A flat, mixed protein surface poses an awkward chemical problem. Greasy side chains need to be covered by other greasy side chains, but here they sit among acids and lysines that lose their water when a partner arrives and must be repaid with opposite charge or hydrogen bonds. A binder that offers only oil leaves charges stranded, and one that offers only charge leaves the oil exposed. The question for each position is which kind of neighbor it faces.

The target is a DUF1805 domain-containing protein from Anaeramoeba flamelloides, and the binder is a small helical protein, a minibinder. Every structure and every outcome described here is computed by a structure prediction model, not measured at the bench, so whether any of these designs really binds is unknown.

Target sequence: MSIKKYVYEKIDLKLPLLIIKAKNGLLGCGYLNIETFNKTGESCAIVSGVSTHESMFEALVKFVSKAAQEKGVEKGMTGLEALELMNL
Starting binder sequence: PDVEEFAEEFVKALEARDYEAMKRLLKRVKRQFSGNPEEYPEFLRKVLERLKNNPEVREIFKEEGMSEKNPDREFVRIFFRLLRKVMNQ

In silico complex, binder last:
């Protein structure tokens, strides 16, 4: 069974707006507000201090939406672990 | 290394509790994907699938507290906990 690839999004602002989408959620940068995703019911984890998608993989998750918590995503795990949990 | 070679080396190191060997293997793979960082998560996911089918890995992960509830989720959690431990030594 094929493994779904992540989708990478970047908008070049003074600091890059970075998103990585998994099958059932997303990993976002500090531009995003976690409470917005709590209102929409989306699975989201937020890392900060990131300037590339690559840096997001090792960055530590600071905020986790309620839907992402239900998938086992926790504050303090790496972005890559959060992505893999949201890709299940 | 390819997915098969990585999984074989990782299992050998895990069975021996050779965390320095695991660290060296992980650093080698990260360098391999430095020009294509989006390929690293895909590589790791394929590795995870190979490891899930290895009974010795499953036994070691049970010792690390892997529950039978949500086994795919638990395997991911234990695997990444191990990676974090290895890279922080």
């Amino acid at each position: 069974m094929s493994i779904k690839k992540y989708v990478y999004e970047k908008i070049d602002l003074k600091l890059p707006l970075l998103i990585i989408k998994a099958k059932n959620g997303l990993l976002g940068c500090g531009y995003l507000n976690i409470e917005t995703f709590n209102k929409t019911g989306e699975s989201c984890a937020i890392v900060s201090g990131v300037s590339t998608h690559e840096s997001m993989f090792e960055a530590l998750v600071k905020f986790v939406s309620k839907a992402a918590q239900e998938k086992g995503v926790e504050k303090g795990m790496t972005g890559l672990e959060a992505l893999e949990l949201m890709n299940l | 290394p390819d997915v098969e070679e990585f999984a074989e080396e990782f299992v050998k190191a895990l069975e021996a509790r050779d965390y320095e060997a695991m660290k060296r293997l992980l650093k080698r793979v990260k360098r391999q994907f430095s020009g294509n960082p989006e390929e690293y998560p895909e590589f790791l996911r394929k590795v995870l699938e190979r490891l899930k089918n290895n009974p010795e890995v499953r036994e070691i992960f049970k010792e690390e507290g892997m529950s039978e509830k949500n086994p795919d989720r638990e395997f991911v959690r234990i695997f990444f906990r191990l990676l974090r431990k290895v890279m922080n030594q």

The site on the target combines leucines (L80, L85, L88), aromatic residues (Y6, Y8, F57), acids (E54, E58, E74, E81, E84) and a few lysines (K4, K5, K71). The binder meets it mainly with helix 3 and helix 5. In the starting model, binder P41 and F80 cover nonpolar surface around target L80, while binder R77 and R84 pair with target E74 and E81. Each variant below is built on the best design so far and compared with it.

The first variant makes two swaps, K30→Q on helix 2 and K46→Q on helix 3. It is expected to make no real difference, so the starting design stays in place. Binder K30 forms a salt bridge with target E58, and Q30, which has no charge, makes no steady contact. K46 touches nothing on the target, and Q46 only grazes I3. The salt bridge at the edge may be worth little in the model, though the paired swap could hide a small cost.

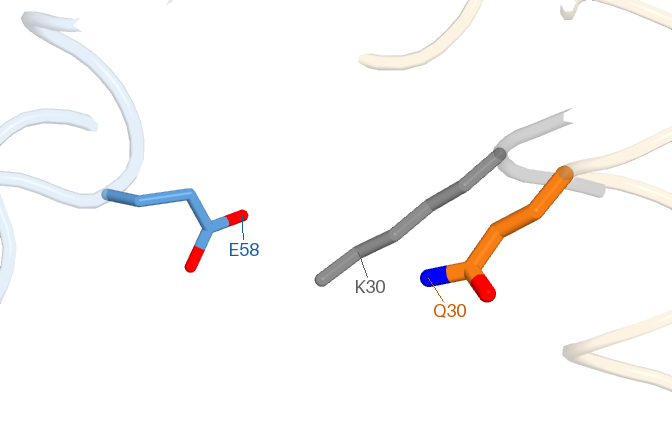
Binder K30→Q near target E58, with the old side chain in gray, the new one in orange and the target's residues in blue. In every panel, a dashed line is a polar contact in that particular model; the text counts only contacts that most of the models share.

Next come two neighbors on helix 5, V76→I and R77→K. Together they are expected to help, and both are carried forward. Binder V76 already sits against target L85 and L88; I76 keeps those contacts and adds E84. K77 keeps the salt bridge that R77 makes with target E74, and also hydrogen-bonds to the backbone of G72 and lies along M77 and L85. Slightly more nonpolar surface at 76 and a retained positive charge at 77 both suit this area, but the variant cannot say which swap matters more.

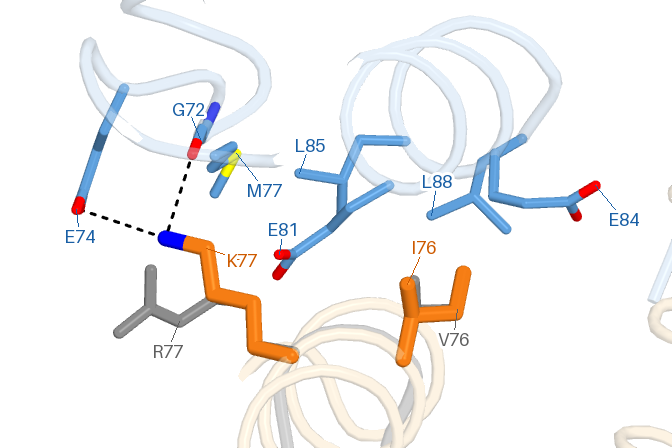
Binder V76→I and R77→K, with target G72, E74, M77, E81, E84, L85 and L88.

A single swap follows, D72→A, at the start of helix 5. It is expected to help, and A72 joins the best design so far. Binder D72 rests against target L88, and so does A72; what changes is the character of the contact. A likely reason is that an acid gains nothing from a leucine and pays to lose water beside it, whereas a small methyl group does not. Binder R45 also regains a hydrogen bond to the backbone of target K4.

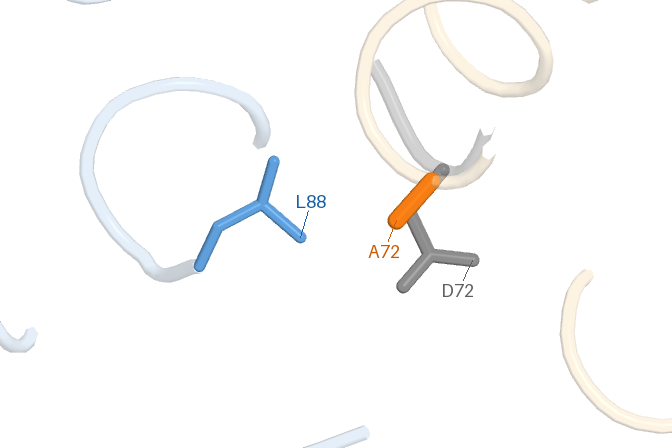
Binder D72→A beside target L88.

The next variant pairs L44→I on helix 3 with K77→L on helix 5. It is expected to hurt, so L44 and K77 remain. Binder K77 holds target E74 by a salt bridge and G72 by a backbone hydrogen bond; L77 keeps only a nonpolar contact with L85. Leaving E74 without its positive partner is a plausible cost. Meanwhile I44 settles more firmly on target L80 than L44 did, but binder R45 loses its contacts with Y6 and its hydrogen bond to K4. The two swaps are not separated.

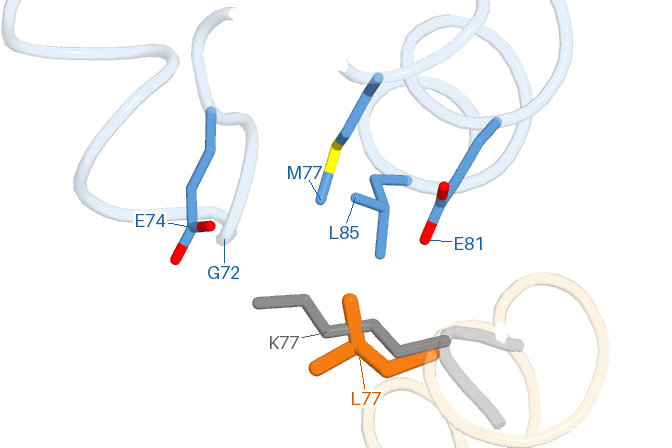
Binder K77→L, with target G72, E74, M77, E81 and L85.

Now P37→R on helix 3 is combined with F80→K on helix 5. This variant is expected to hurt badly, and it is set aside. In the best design so far, binder P37 touches target E54, and F80 lies over L80 and against E81 and E84. With both swaps the model no longer places the binder with any confidence, so there are no new contacts to read. On paper a lysine could pair with the two acids, but it cannot replace an aromatic ring over a leucine, which may be the larger loss.

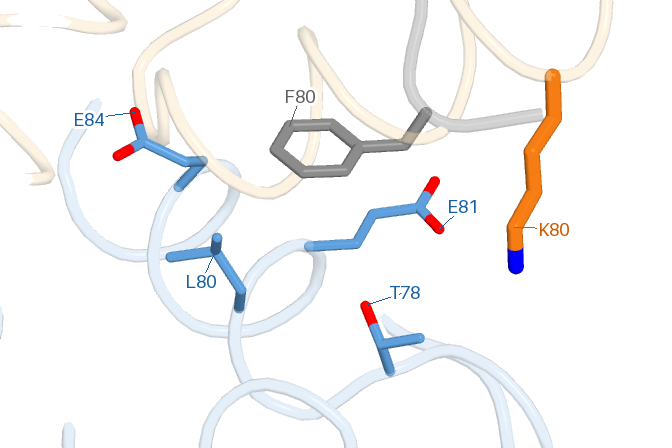
Binder F80→K laid onto the earlier design's pose, with target T78, L80, E81 and E84.

On helix 3, E42→Y is tried alone. It is expected to change little, so E42 stays. The binder's E42 lies against target K5 and hydrogen-bonds to the backbone of Y6. Y42 still covers K5 but gives up that hydrogen bond. Elsewhere, the backbone of binder E38 gains a hydrogen bond to target Y8, while R45 loses its contact with Y6. These small gains and losses may simply offset one another.

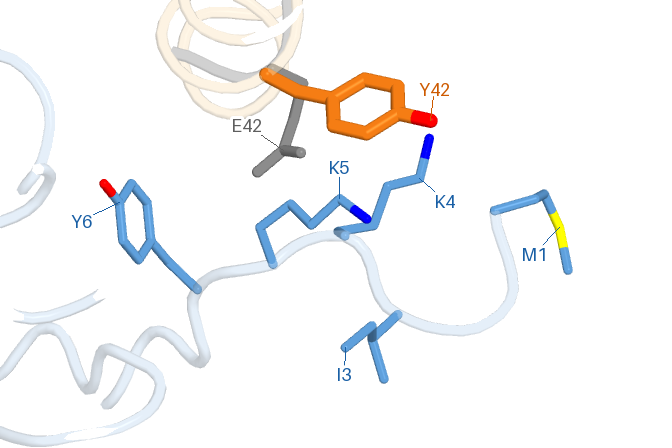
Binder E42→Y, with target M1, I3, K4, K5 and Y6.

Further along the same helix, K52→W is also tried alone. Its predicted effect is again close to nil, and K52 is kept. Both the lysine and the tryptophan rest on target M1, near the edge of the interface. The larger ring brings no new partner of its own, and binder R45 loses its salt bridge with target E84 and its hydrogen bond to Y6. Extra aromatic surface probably buys little where there is so little target to cover.

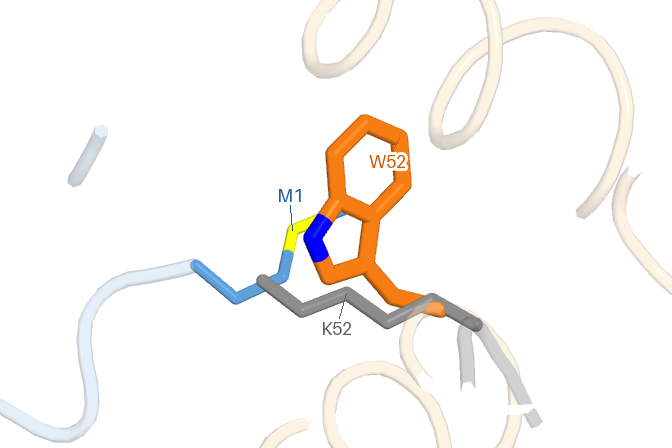
Binder K52→W beside target M1.

Helix 5 is next, with R73→S and F80→R made together. The pair is expected to hurt severely, and neither is kept. Binder R73 hydrogen-bonds to the backbone of target E70 and lies along K71, G72 and L85; F80 covers L80 between E81 and E84. Once more the model gives no trustworthy placement. Serine is too short to span what the arginine spans, and R80, though positively charged near two acids, lacks the ring's nonpolar face. Either loss could contribute.

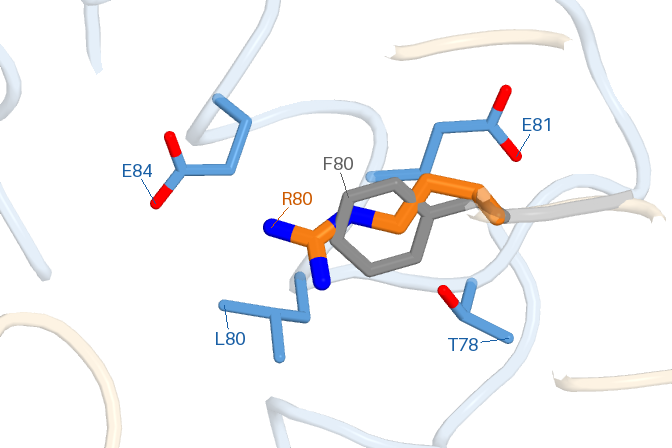
Binder F80→R laid onto the earlier design's pose, with target T78, L80, E81 and E84.

Another variant joins L44→P on helix 3 to I76→L on helix 5. A large loss is expected, and the best design so far is unchanged. Binder L44 only grazes target L80, while I76 sits on E84, L85 and L88. The contacts of the new pair cannot be read, because the modelled complex is not confident. Proline within a helix disrupts its hydrogen bonding, so damage to helix 3 is the likelier cause, although the swap to leucine is not tested separately.

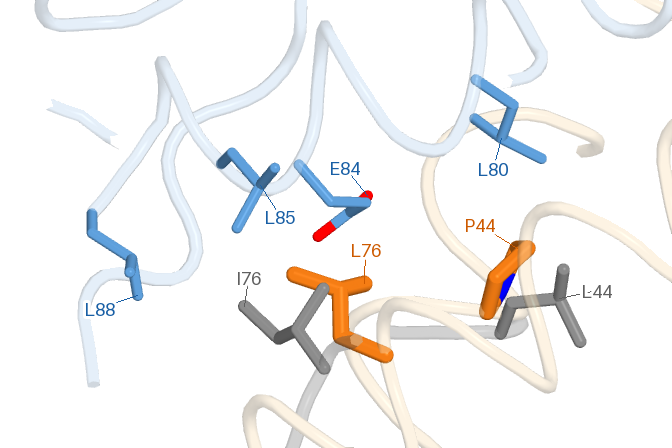
Binder L44→P and I76→L laid onto the earlier design's pose, with target L80, E84, L85 and L88.

Two positions on helix 3 change next, E38→Y and E42→S. The variant is expected to hurt, so both glutamates remain. Binder Y38 reaches more of the target than E38 does, adding E54 and F57 to Y8. S42, by contrast, is too short to keep either the contact with K5 or the hydrogen bond to the backbone of Y6, and binder P41 also drops its contact with Y6. The added aromatic contact evidently does not make up for the rest, but which swap does the harm stays open.

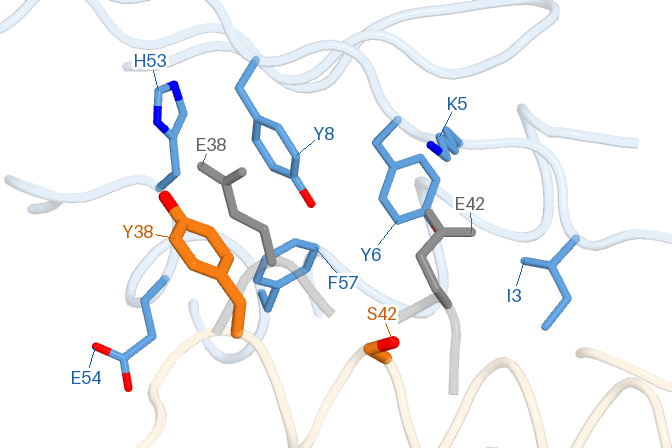
Binder E38→Y and E42→S, with target I3, K5, Y6, Y8, H53, E54 and F57.

The following variant has P37→F and E49→A, both on helix 3. It is expected to help, and both swaps enter the best design so far. Binder P37 touches only target E54; F37 reaches Y8, H53, E54 and F57. An aromatic ring suits a pocket edge lined by other aromatic residues, which probably explains much of the gain. Binder E49 barely meets target M1 and A49 meets nothing, so its share looks small, though it is not isolated.

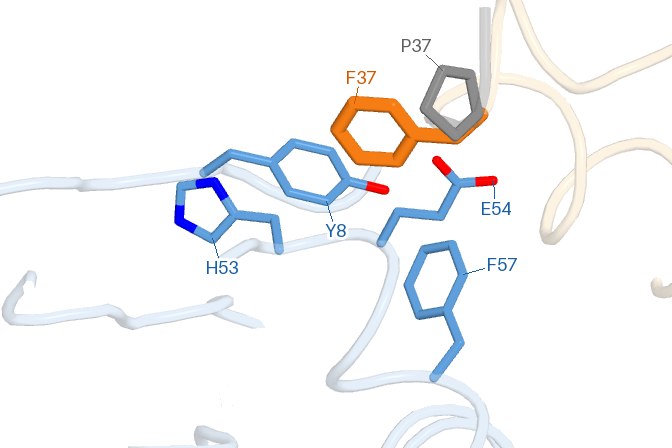
Binder P37→F, with target Y8, H53, E54 and F57.

Position 37 changes again, F37→A, together with K46→Y, also on helix 3. This variant is expected to hurt, and F37 and K46 stay. Binder A37 keeps only E54 of the four target residues that F37 covers, consistent with a real role for the ring. Y46 finds target I3, where K46 finds nothing. Binder E39 loses its salt bridge with K5, however, and Y40 lets go of L80, so the alanine may not carry the whole blame.

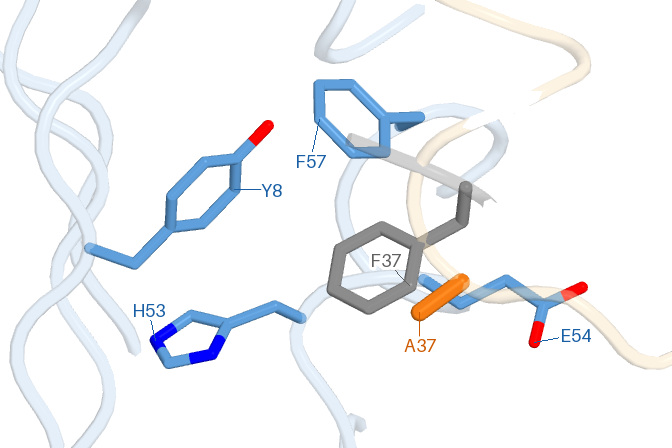
Binder F37→A, with target Y8, H53, E54 and F57.

R45→Q is then paired with K46→Y. The expected effect is negligible, and R45 and K46 are retained. Binder R45 forms a salt bridge with target E84 and a hydrogen bond to the backbone of K4. Q45 keeps the latter and replaces the salt bridge with a hydrogen bond to E84, while also lying against I3. A neutral polar side chain can evidently serve here in the model. Y46 again rests on I3, and the salt bridge from E39 to K5 is lost again.

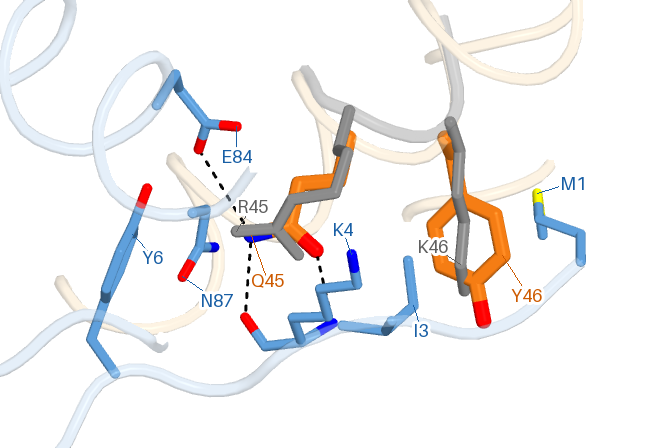
Binder R45→Q and K46→Y, with target M1, I3, K4, Y6, E84 and N87.

A swap away from the interface comes next: A16→G on helix 1, with K46→Y. The variant is expected to hurt, so A16 stays. Neither A16 nor G16 touches the target, and Y46 only brushes I3. Glycine favors helices less than alanine does, so a less stable binder is a reasonable guess. The contacts themselves, with some gained and some lost, do not settle the matter.

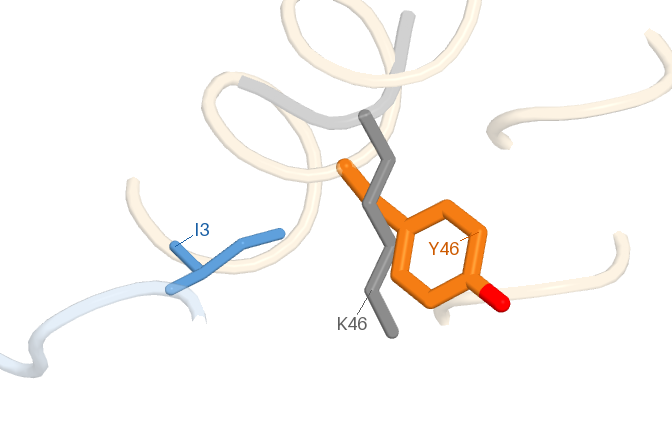
Binder K46→Y near target I3.

K46→Y appears once more, now with S67→D in the loop before helix 5. The predicted harm is large, and neither swap is kept. Neither new side chain makes a steady contact with the target. On helix 5, binder R73 loses its contact with L85 and K77 its contact with M77, but these changes seem too modest to explain so large a drop. The cause remains unclear.

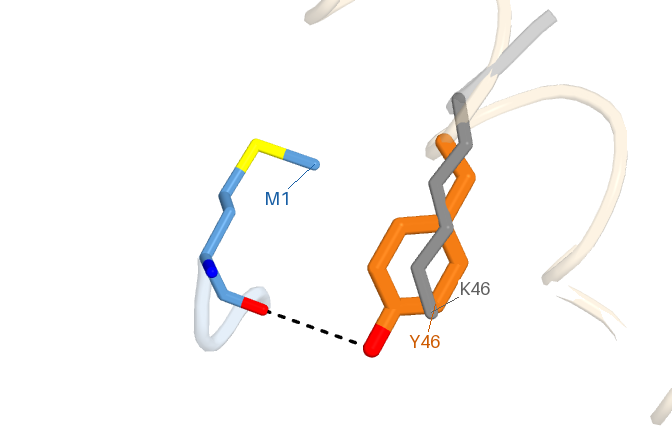
Binder K46→Y near target M1.

Helix 3 is changed at P41→A, again with K46→Y. A severe loss is expected, and P41 is retained. Binder P41 covers target Y6, F57 and L80, whereas A41 holds on to F57 alone. Losing nonpolar cover at the middle of the site is a sensible explanation. Y40 also leaves L80, and R45 loses its hydrogen bond to the backbone of K4, so the damage extends beyond one residue.

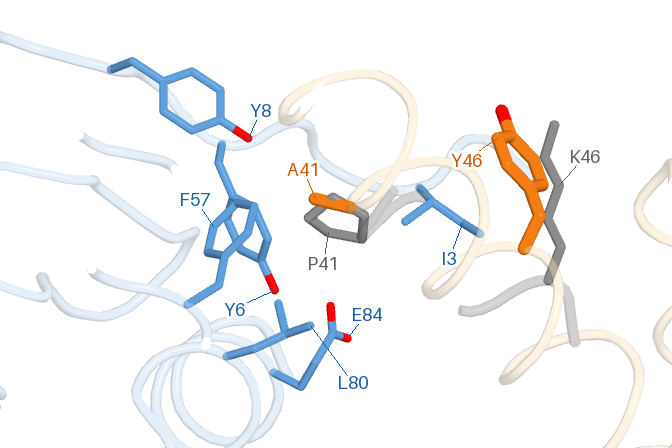
Binder P41→A and K46→Y, with target I3, Y6, Y8, F57, L80 and E84.

One variant touches both main helices, with E38→W on helix 3 and I76→S on helix 5. It is expected to hurt, leaving E38 and I76 in place. Binder W38 still rests on target Y8, much as E38 does. S76 only grazes E84 and abandons L85 and L88, the leucines that I76 covers. A small polar side chain is a poor match for them, which probably accounts for part of the loss; A72 also comes away from L88.

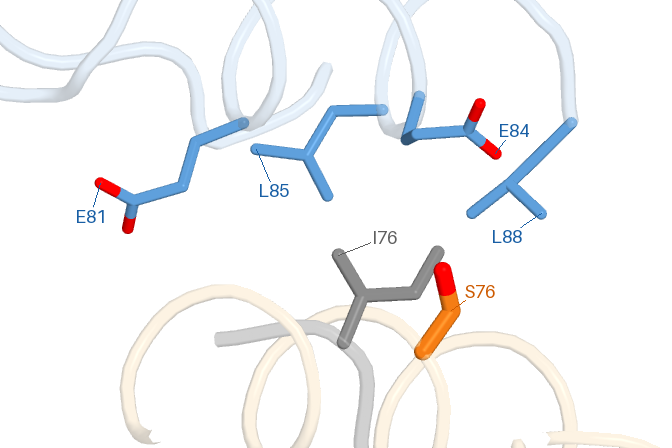
Binder I76→S, with target E81, E84, L85 and L88.

That is the last trial. The overall best is the design that came out of the P37→F and E49→A variant, which also carries V76→I, R77→K and D72→A. It is expected to be far better than the starting design, and its modelled interface is confident.

Final binder sequence: PDVEEFAEEFVKALEARDYEAMKRLLKRVKRQFSGNFEEYPEFLRKVLARLKNNPEVREIFKEEGMSEKNPAREFIKIFFRLLRKVMNQ

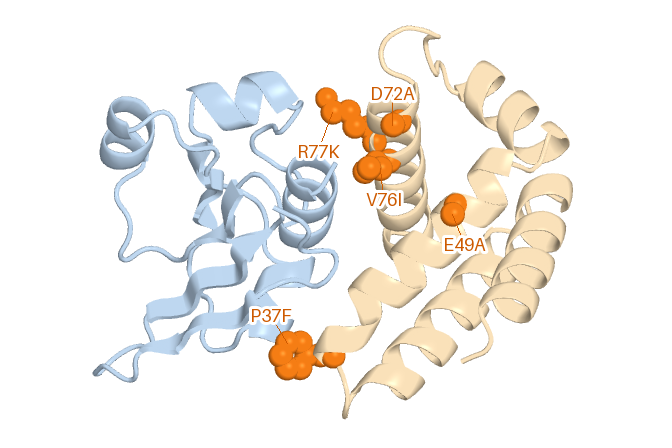
The whole final complex, with the target in pale blue, the binder in pale orange, and the side chains that differ from the start as orange spheres.

What does this target want from a binder? The predictions favor nonpolar side chains where the target is greasy. On helix 5, position 76 wants a branched nonpolar residue such as isoleucine over L85 and L88, and position 72 wants something small and uncharged beside L88. Position 80 most likely needs its phenylalanine over L80: both variants with a positive charge there collapse in the model, though each carried a second swap. On helix 3, proline at 41 appears important against Y6, F57 and L80, and an aromatic ring at 37 suits the group formed by Y8, H53, E54 and F57.

Charge matters where it has a partner. Position 77 does well with a lysine that can reach E74 and the backbone of G72, and the one variant with leucine there does worse, in company with another swap. Arginine at 73 reaches the backbone around E70 and probably deserves keeping. Position 45 needs a polar side chain that can reach K4 and E84, but not necessarily a charged one.

Other places are forgiving or unresolved. Swaps at 30, 42 and 52 can pass with little predicted effect, although serine at 42 appears in a variant that loses ground. Larger aromatic residues at 38 appear only in losing pairs, so they are unproven rather than excluded. Tyrosine at 46 brings no visible benefit. The predictions advise against proline in the middle of helix 3, and urge caution with swaps that never touch the target, such as those at 16 and 67, since a binder must hold its own shape before it can match another's.